Engineer: The binder covers a largely helical patch of bacterial serine acetyltransferase, where hydrophobic side chains lie among polar and positively charged ones.

The target sequence is: MRLARLIGHLFMGGVQPRVLAHMKLMLRARQQGHMSLARWISARMQLKYGVFISEKSNISSSLRLKHPVGVVIGEGVTIGENVVVYQNVTIGGARMGDSTSNSYPSVGRNTVIFAGAVLAGKINVGQNCIIGANAVVLDDVPDGCTAVGVPARIIRRPEQAQEEG

The starting design, a 91-residue minibinder, is: DDRDDRDDRDDRDLRDLRRELARLVEKLKKVKPKDPEAKALQKLAIELYERYGLDAFPGIYIAVLFAFAGDPLAKEFMRFARKYDKVMERR

The two are predicted to dock like this:
């Protein structure tokens, strides 16, 4: 019954609930080994809503898309629980051409990624981070930190700085 | 004129899709579900078709593939999905 209810959501509500239903159905199809179906759902999200979430990404079903238009989540990207992503965010690997298999961003739980941010390459964004609007993140972001700017720089919270001292 | 010819082709394509989907749904009604989840998905697919027709194909397709992966009917729906995609991309 839960799967049937989720499929029903494809027809109800505005764009955000429908995109979320597509995402969850794609993840469920992959989990059950239905890769052709997962790919079809991924393509449909892109064609109908302007959202690309690769069927080969490793994202939590608890991912929240506040305004999903223009979101791109590429192959191999890992996204932990309760991450929030705003519109026009790009998370994807830069092809490096070496033999290592981990060329994709990872994002830890509870991180919030504001509109227009770009997370690119083999980077680890930790848990409980804030990625500022339009930031271009090309290096790791430690847990609990804020990254802003182009290229992004780490801004530590006052409470975290005291803990380190 | 060229507009009239294109409109006629689109109308025929949609009628063909509707006819083919109707035939697939009749086959779906006769397939024996393996478990209660497949039975619920079968019922949903039929209800979506009866309520929305061709407009519900994405939901029908997803429900059928989850319920009946491995059954020959699933391959028929996959072939239909390619036809559906081609027609809808032109619109």
């Amino acid at each position: 019954m839960r799967l049937a209810r989720l499929i029903g959501h494809l027809f109800m509500g505005g764009v955000q609930p429908r995109v979320l239903a597509h995402m969850k159905l794609m993840l469920r199809a992959r989990q059950q080994g239905h890769m052709s179906l997962a790919r079809w759902i991924s393509a449909r999200m892109q064609l109908k809503y302007g959202v690309f979430i690769s069927e080969k990404s490793n994202i939590s079903s608890s991912l929240r898309l506040k305004h999903p238009v223009g979101v791109v989540i590429g192959e191999g990207v890992t996204i932990g629980e309760n991450v929030v992503v705003y519109q026009n965010v790009t998370i994807g690997g830069a092809r490096m051409g070496d033999s290592t298999s981990n060329s994709y961003p990872s994002v830890g739980r509870n991180t919030v990624i504001f509109a227009g941010a770009v997370l690119a390459g083999k980077i680890n964004v930790g848990q409980n981070c804030i990625i500022g609007a339009n930031a271009v993140v090309l290096d790791d972001v430690p847990d609990g930190c804020t990254a802003v700017g182009v290229p992004a720089r780490i801004i530590r919270r006052p409470e975290q700085a005291q803990e380190e001292g | 004129d060229d507009r009239d010819d294109r409109d006629d082709r689109d109308d025929r394509d949609l009628r063909d899709l509707r006819r083919e989907l109707a035939r697939l749904v009749e086959k779906l009604k006769k397939v024996k579900p393996k478990d209660p989840e497949a039975k619920a998905l079968q019922k949903l697919a039929i209800e979506l078709y009866e309520r929305y027709g061709l407009d519900a194909f994405p939901g029908i397709y997803i429900a059928v593939l989850f319920a009946f992966a491995g059954d020959p009917l699933a391959k028929e729906f996959m072939r239909f999905a390619r036809k559906y995609d081609k027609v809808m991309e032109r619109r």

How do they meet?

Analyst: Binder helices 2 and 3 lie against target Leu3, Ile7 and Phe11. Helix 3 also covers target Leu37 and Trp40, and helix 4 reaches that tryptophan too. All the complexes are computer models, so structures and binding outcomes alike are predicted rather than measured.

Engineer: Binder Phe66, in helix 3, touches target Leu3, Arg28, Ala29, Gln32, His34 and Leu37. Which way does predicted affinity move with F66L?

Analyst: Downward, so the start remains the running best. Leucine loses target Arg28, Gln32 and His34, probably because it cannot span the site as the ring does.

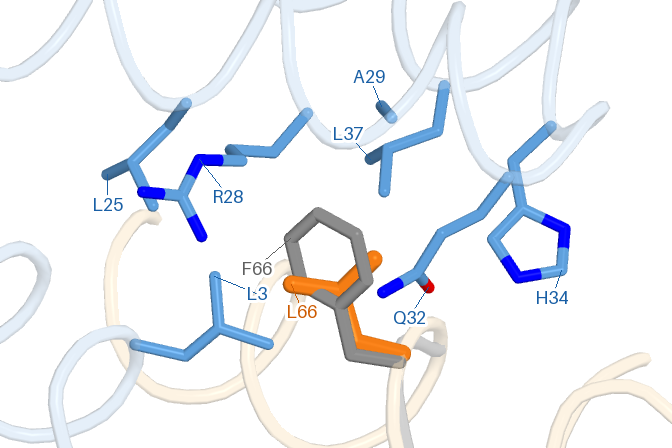
F66L is shown with the old side chain gray, the new one orange, and target residues including Leu3, Arg28, His34 and Leu37 blue. The close-ups each come from a single predicted structure, whose polar contacts are dashed; the text counts only contacts that most of the models share.

Engineer: Binder Tyr61, in helix 3, rests on target Trp40. How does Y61F affect the bound state?

Analyst: It is predicted to be destabilised, so tyrosine stays. Phenylalanine still meets target Trp40 and adds Leu37, so the contacts do not explain the cost of removing the hydroxyl.

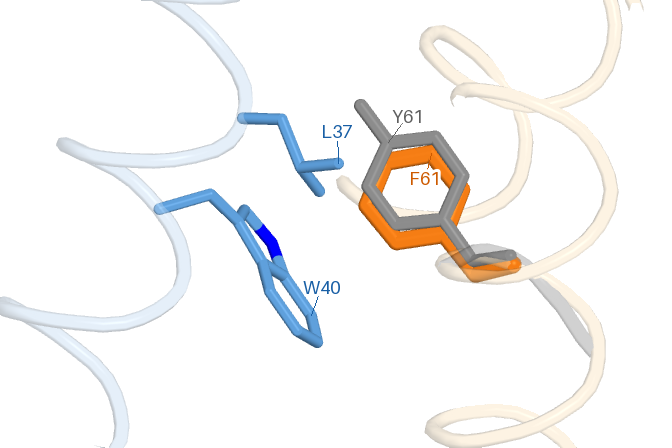
Y61F is shown beside target Leu37 and Trp40.

Engineer: Binder Leu44, in helix 2, contacts target Ala4 and Ile7, while binder Gly59, in helix 3, grazes target Ile7, Leu10 and Phe11. Is L44Y+G59F likely to harm binding?

Analyst: Yes, the predicted harm is large, and the pair is dropped. Neither new side chain can be placed reliably. Two added rings may crowd a close fit, but neither can be blamed individually.

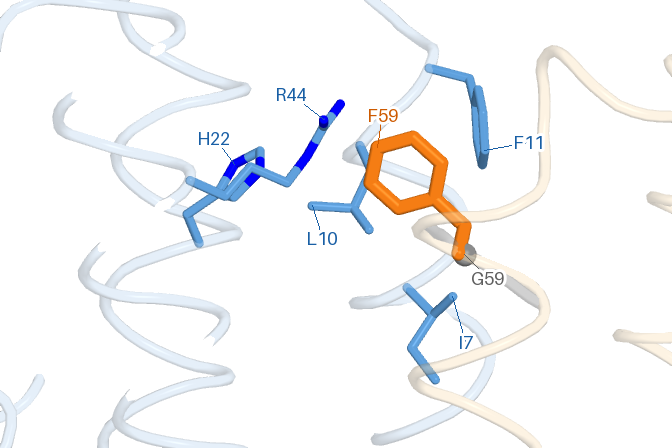
G59F is laid onto the earlier design's pose, near target Ile7, Leu10 and Phe11.

Engineer: Binder Asp85, in helix 4, hydrogen-bonds to target Trp40. Could D85Q give a tighter hold?

Analyst: Yes, a tighter hold is predicted, and this becomes the running best. Glutamine lies against target Trp40, as binder Tyr84 now does. Binder Tyr61 gains target Leu37, and binder Glu89 gains target Leu47. A longer, neutral side chain may suit the tryptophan's surroundings and let its neighbours settle closer.

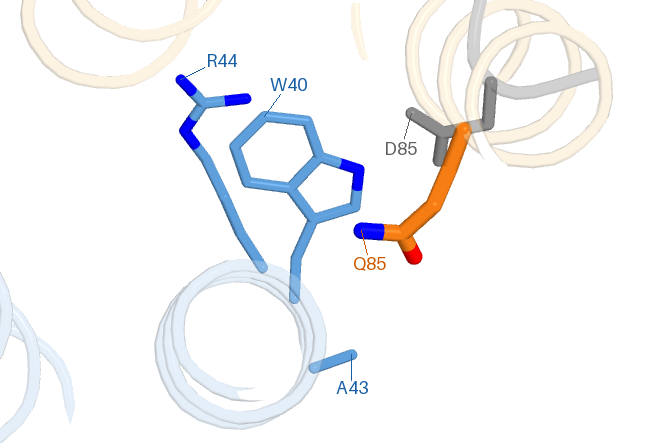
D85Q is shown with target Trp40, Ala43 and Arg44.

Engineer: Binder Leu41, in helix 2, sits against target Leu3 and Ala4. Does L41F outperform the running best?

Analyst: No, it is predicted to bind far less well, so leucine stays. The ring keeps target Leu3 but trades Ala4 for Ile7, suggesting that its bulk sits awkwardly against this helix.

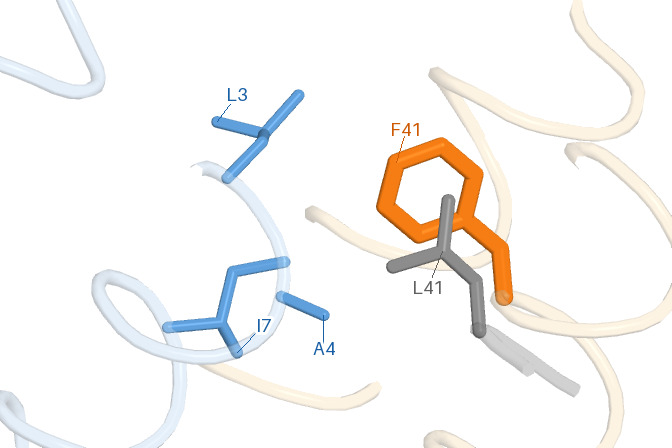
L41F is shown with target Leu3, Ala4 and Ile7.

Engineer: In helix 2, binder Glu37 skims target Leu3 and binder Leu48 contacts target Phe11. Is binding stronger or weaker with E37Q+L48K?

Analyst: Neither; it is predicted to be about equal, and the pair is not kept. Glutamine meets target Leu3, while the lysine and binder Tyr52 touch target Phe11. Lysine's hydrocarbon stem may stand in for leucine.

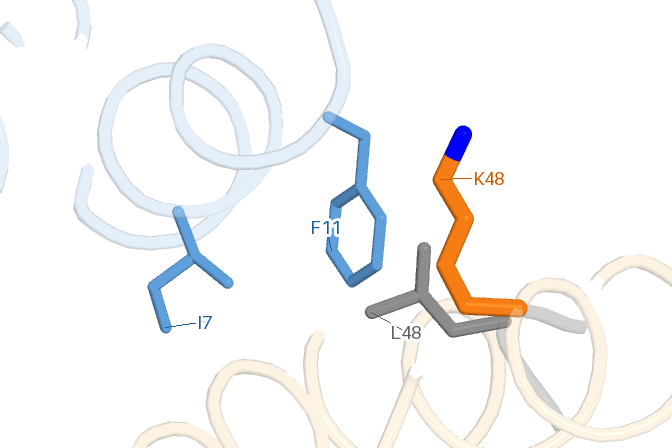
L48K is shown beside target Ile7 and Phe11.

Engineer: With binder Leu48 still on target Phe11, where does L48F take the affinity?

Analyst: Predicted affinity stays about where it is, and leucine remains. The ring touches target Ile7 as well as Phe11, to no evident benefit. This position seems to tolerate several side chains with a nonpolar portion.

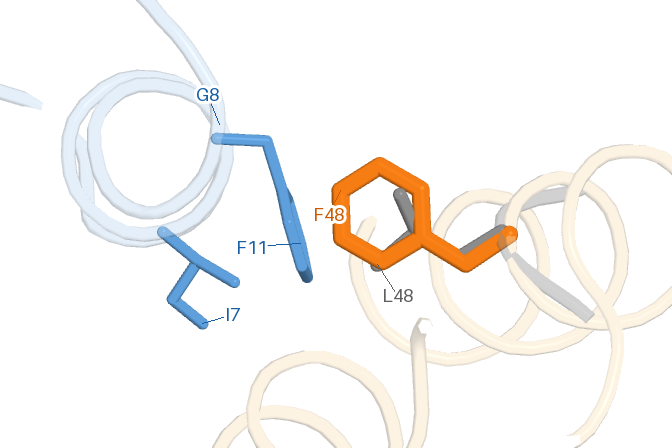
L48F is shown with target Ile7, Gly8 and Phe11.

Engineer: Binder Tyr61 now contacts target Leu37 and Trp40, and binder Met78, in helix 4, just brushes target Ser36. What does Y61L+M78L do to the bound state?

Analyst: It is greatly destabilised in the prediction, so both changes are dropped. No dependable arrangement emerges. Losing the aromatic ring beside target Trp40 is a plausible cause, though the changes are not separated.

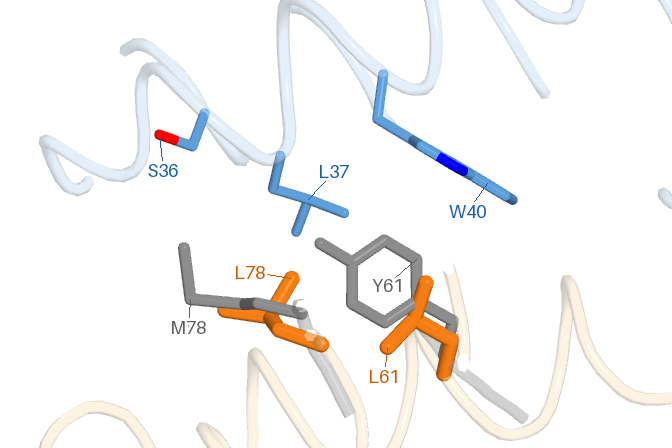
Y61L+M78L is shown with target Ser36, Leu37 and Trp40.

Engineer: Binder Phe66 has target Arg28 among its contacts, alongside Leu3 and Leu37. Is F66E likely to be harmful?

Analyst: Yes, predicted binding suffers severely, and phenylalanine stays. The binder's placement becomes uncertain. The nearby arginine probably cannot compensate for losing the ring and burying a charge among leucines.

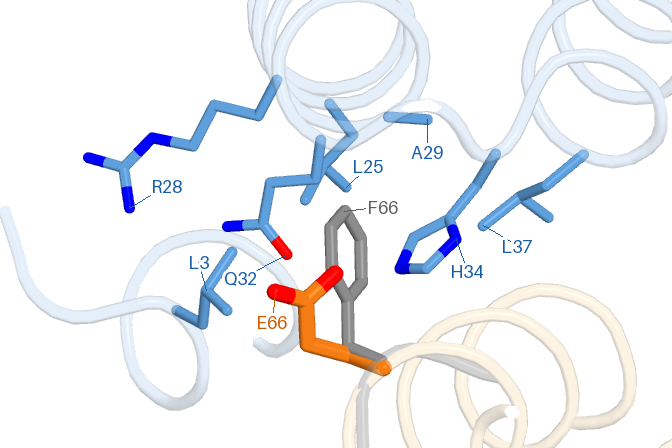
F66E is laid onto the earlier design's pose, near target Leu3, Arg28, His34 and Leu37.

Engineer: Could F66K, putting a positive charge among those same target residues, tighten the hold?

Analyst: No, a far looser hold is predicted, and it is discarded. Again the model finds no reliable placement. With both charges and leucine faring worse, the site appears to prefer a large nonpolar ring.

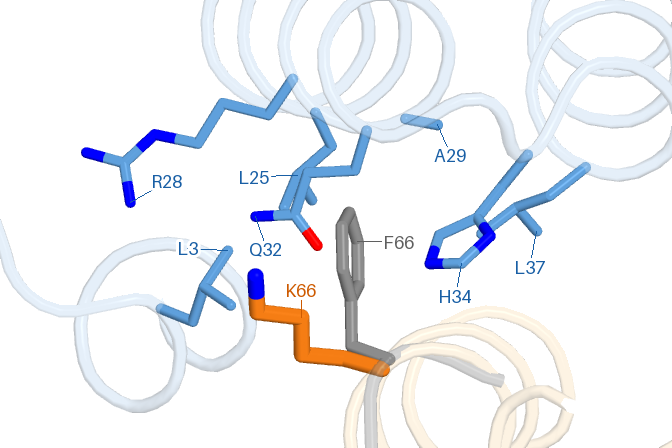
F66K is laid onto the earlier design's pose, near target Leu3, Arg28, Gln32 and Leu37.

Engineer: Binder Ala56, in helix 3, touches target Phe11. Is it fair to say A56L outperforms the running best?

Analyst: No, it is predicted to underperform, so alanine stays. The new leucine touches target Phe11, but binder Leu48 no longer does. The extra bulk may displace its neighbour.

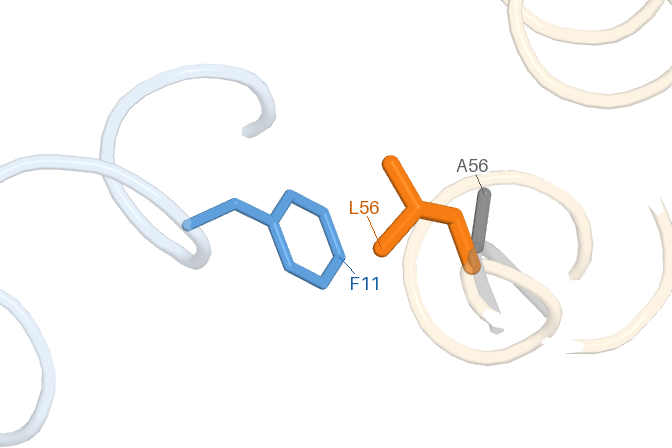
A56L is shown beside target Phe11.

Engineer: In helix 3, binder Phe57 lies on target Trp40, and binder Ile62 on target Ile7, Leu25 and Ile41. Stronger or weaker with F57G+I62M?

Analyst: Weaker, by prediction, and neither is kept. Glycine makes no lasting contact, while methionine meets target Leu10 and Ile41. Binder Pro58 and Tyr84 lose target Trp40, and binder Tyr61 loses target Leu37. Packing around the tryptophan seems to unravel, through either change or both.

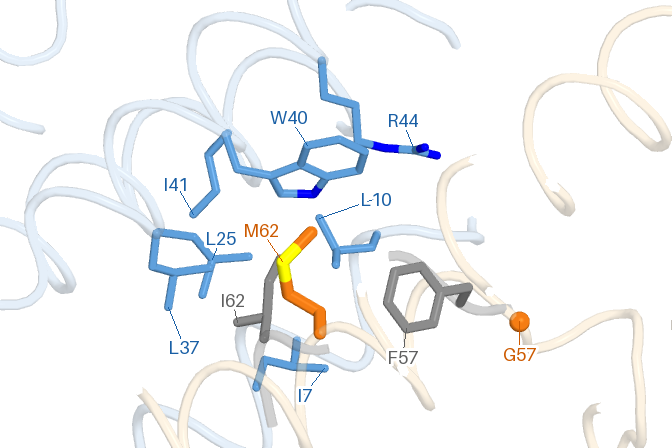
F57G+I62M is shown with target Ile7, Leu10, Leu25, Trp40 and Ile41.

Engineer: Binder Ile62 has those same partners, and binder Met88, in helix 4, has no consistent target contact. Which way does affinity move with I62L+M88E?

Analyst: Sharply downward in the prediction, so the pair is dropped. Leucine trades target Leu25 for Leu37, and binder Tyr84 loses target Trp40. Glutamate forms salt bridges with target Arg44 and Lys48. These may fail to offset disturbed packing, but neither change is isolated.

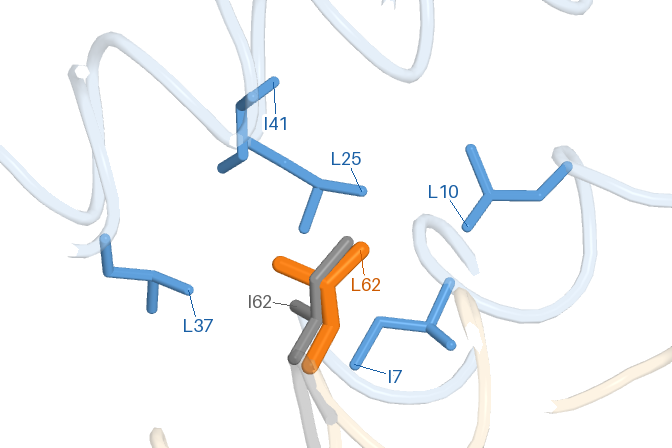
I62L is shown with target Ile7, Leu25, Leu37 and Ile41.

Engineer: Binder Asp55, in helix 3, only grazes target Phe11. How would you describe the effect of D55S on the bound state?

Analyst: It is predicted to be essentially unaltered, and aspartate stays. Serine makes no persistent contact, so the position is probably peripheral.

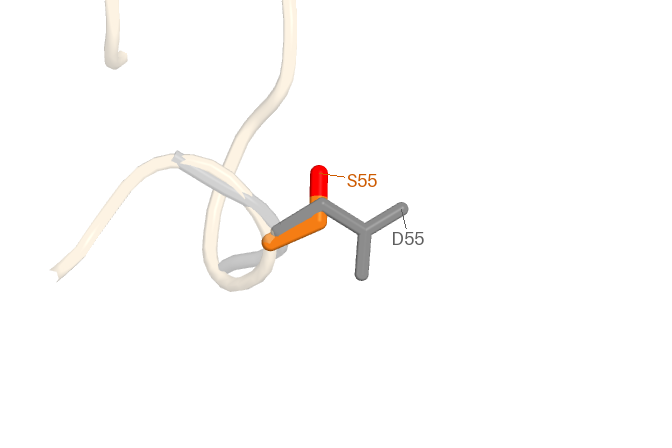
D55S is shown with no target residue close enough to draw.

Engineer: Binder Asp16, in helix 1, has no regular target contact, and binder Met78 brushes target Ser36. Is D16E+M78K likely to hurt binding?

Analyst: No, it is predicted to help, and both changes join the running best. Lysine settles against target Ser36, while the glutamate stays off the interface. Binder Tyr52 gains target Phe11, binder Ile62 gains target Leu37, and binder Gln85 hydrogen-bonds to the backbone of target Trp40. Lysine may suit this polar spot, but the credit belongs to the pair.

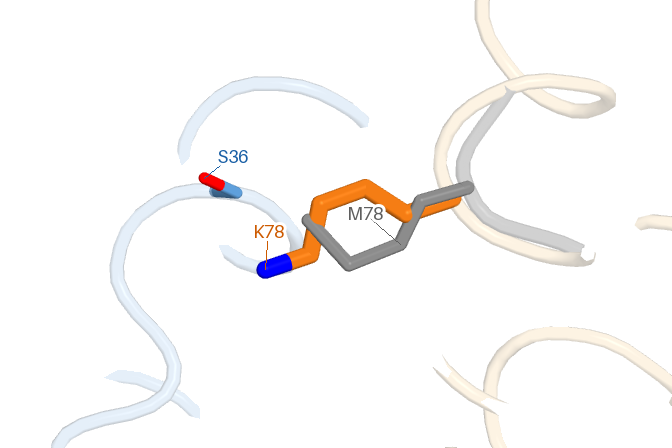
M78K is shown beside target Ser36.

Engineer: Binder Glu37 lies just within reach of target Leu3. Could E37M give a firmer hold?

Analyst: No, the modelled hold is much looser, so glutamate stays. Methionine finds no stable partner. Binder Ala56 picks up target Phe11, but binder Leu41 loses target Ala4, binder Ile62 loses target Leu37, and binder Gln85 loses its hydrogen bond. The whole binder may shift, for reasons the contacts leave unclear.

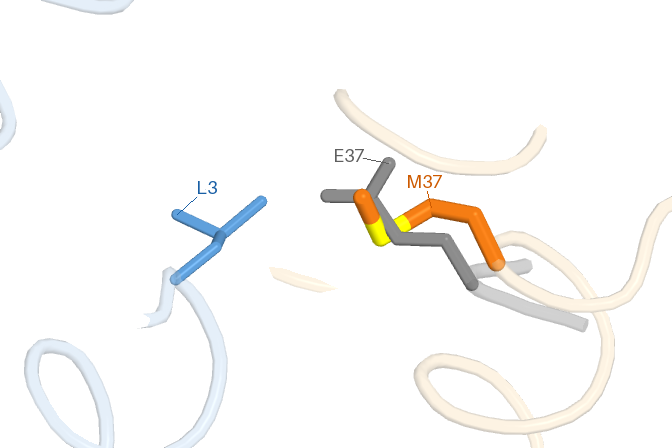
E37M is shown near target Leu3.

Engineer: Binder Leu65, in helix 3, rests on target Leu37. Does L65E beat the running best?

Analyst: Yes, it is predicted to bind better and is carried forward. Glutamate keeps target Leu37 and both touches and hydrogen-bonds to target His34. Binder Glu89 also gains a salt bridge with target Arg44. The new side chain's stem probably preserves packing while its tip finds a polar partner.

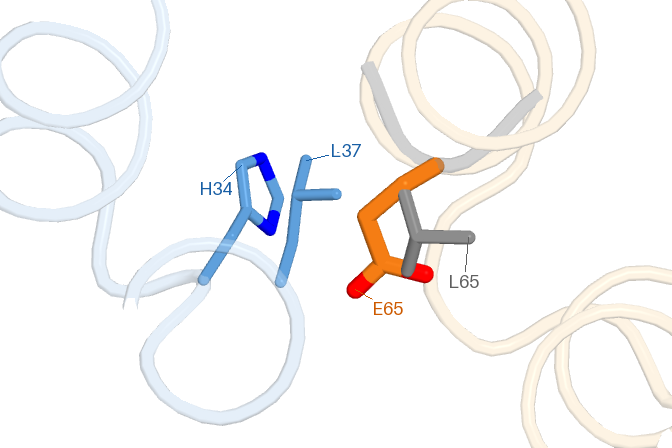
L65E is shown with target His34 and Leu37.

Engineer: Binder Tyr52, in helix 2, now leans on target Phe11. Which word fits binding with Y52E, stronger or weaker?

Analyst: Weaker, as predicted, so tyrosine stays. Glutamate makes no sustained contact, probably because a short, charged side chain is a poor partner for the nonpolar ring.

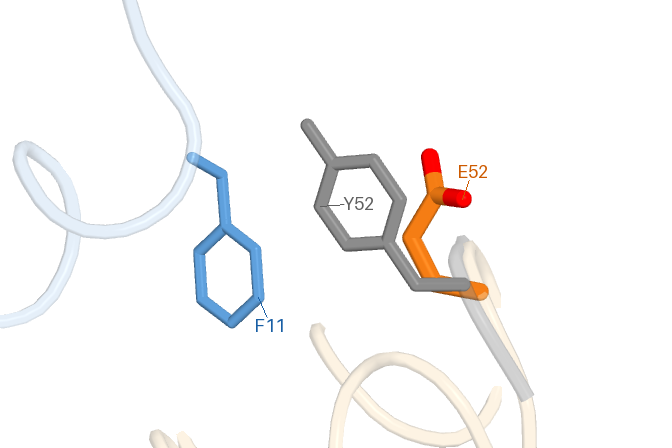
Y52E is shown beside target Phe11.

Engineer: Which design is best overall?

Analyst: The one carrying D16E+L65E+M78K+D85Q. It is predicted to bind far better than the start, with a confidently modelled interface.

Its sequence is: DDRDDRDDRDDRDLRELRRELARLVEKLKKVKPKDPEAKALQKLAIELYERYGLDAFPGIYIAVEFAFAGDPLAKEFKRFARKYQKVMERR

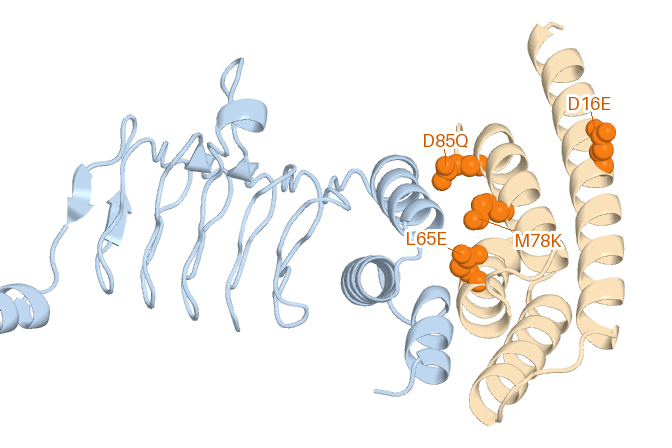
The whole final complex is shown with the target pale blue, the binder pale orange, and side chains that differ from the start as orange spheres.

Engineer: What does this target want from a binder?

Analyst: The predictions favor a closely fitted nonpolar core. That means a large ring at binder Phe66, leucines at binder positions 41 and 44 against target Leu3, Ala4 and Ile7, and binder Ile62 among target Ile7, Leu25, Leu37 and Ile41. Around target Phe11, they favor a small binder Ala56 and an aromatic Tyr52, while binder position 48 is tolerant. Target Trp40 is best surrounded by binder Phe57, Pro58, Tyr61, Ala81, Tyr84 and a neutral Gln85.

Charged side chains are favored beside polar partners: binder Glu65 at target His34, binder Glu89 at target Arg44, and possibly binder Lys78 at target Ser36. The predictions argue against charge at binder positions 66 or 52, extra bulk at 41 or 56, rings at 44 and 59 together, phenylalanine at 61, methionine at 37, and salt bridges gained while core packing is disturbed.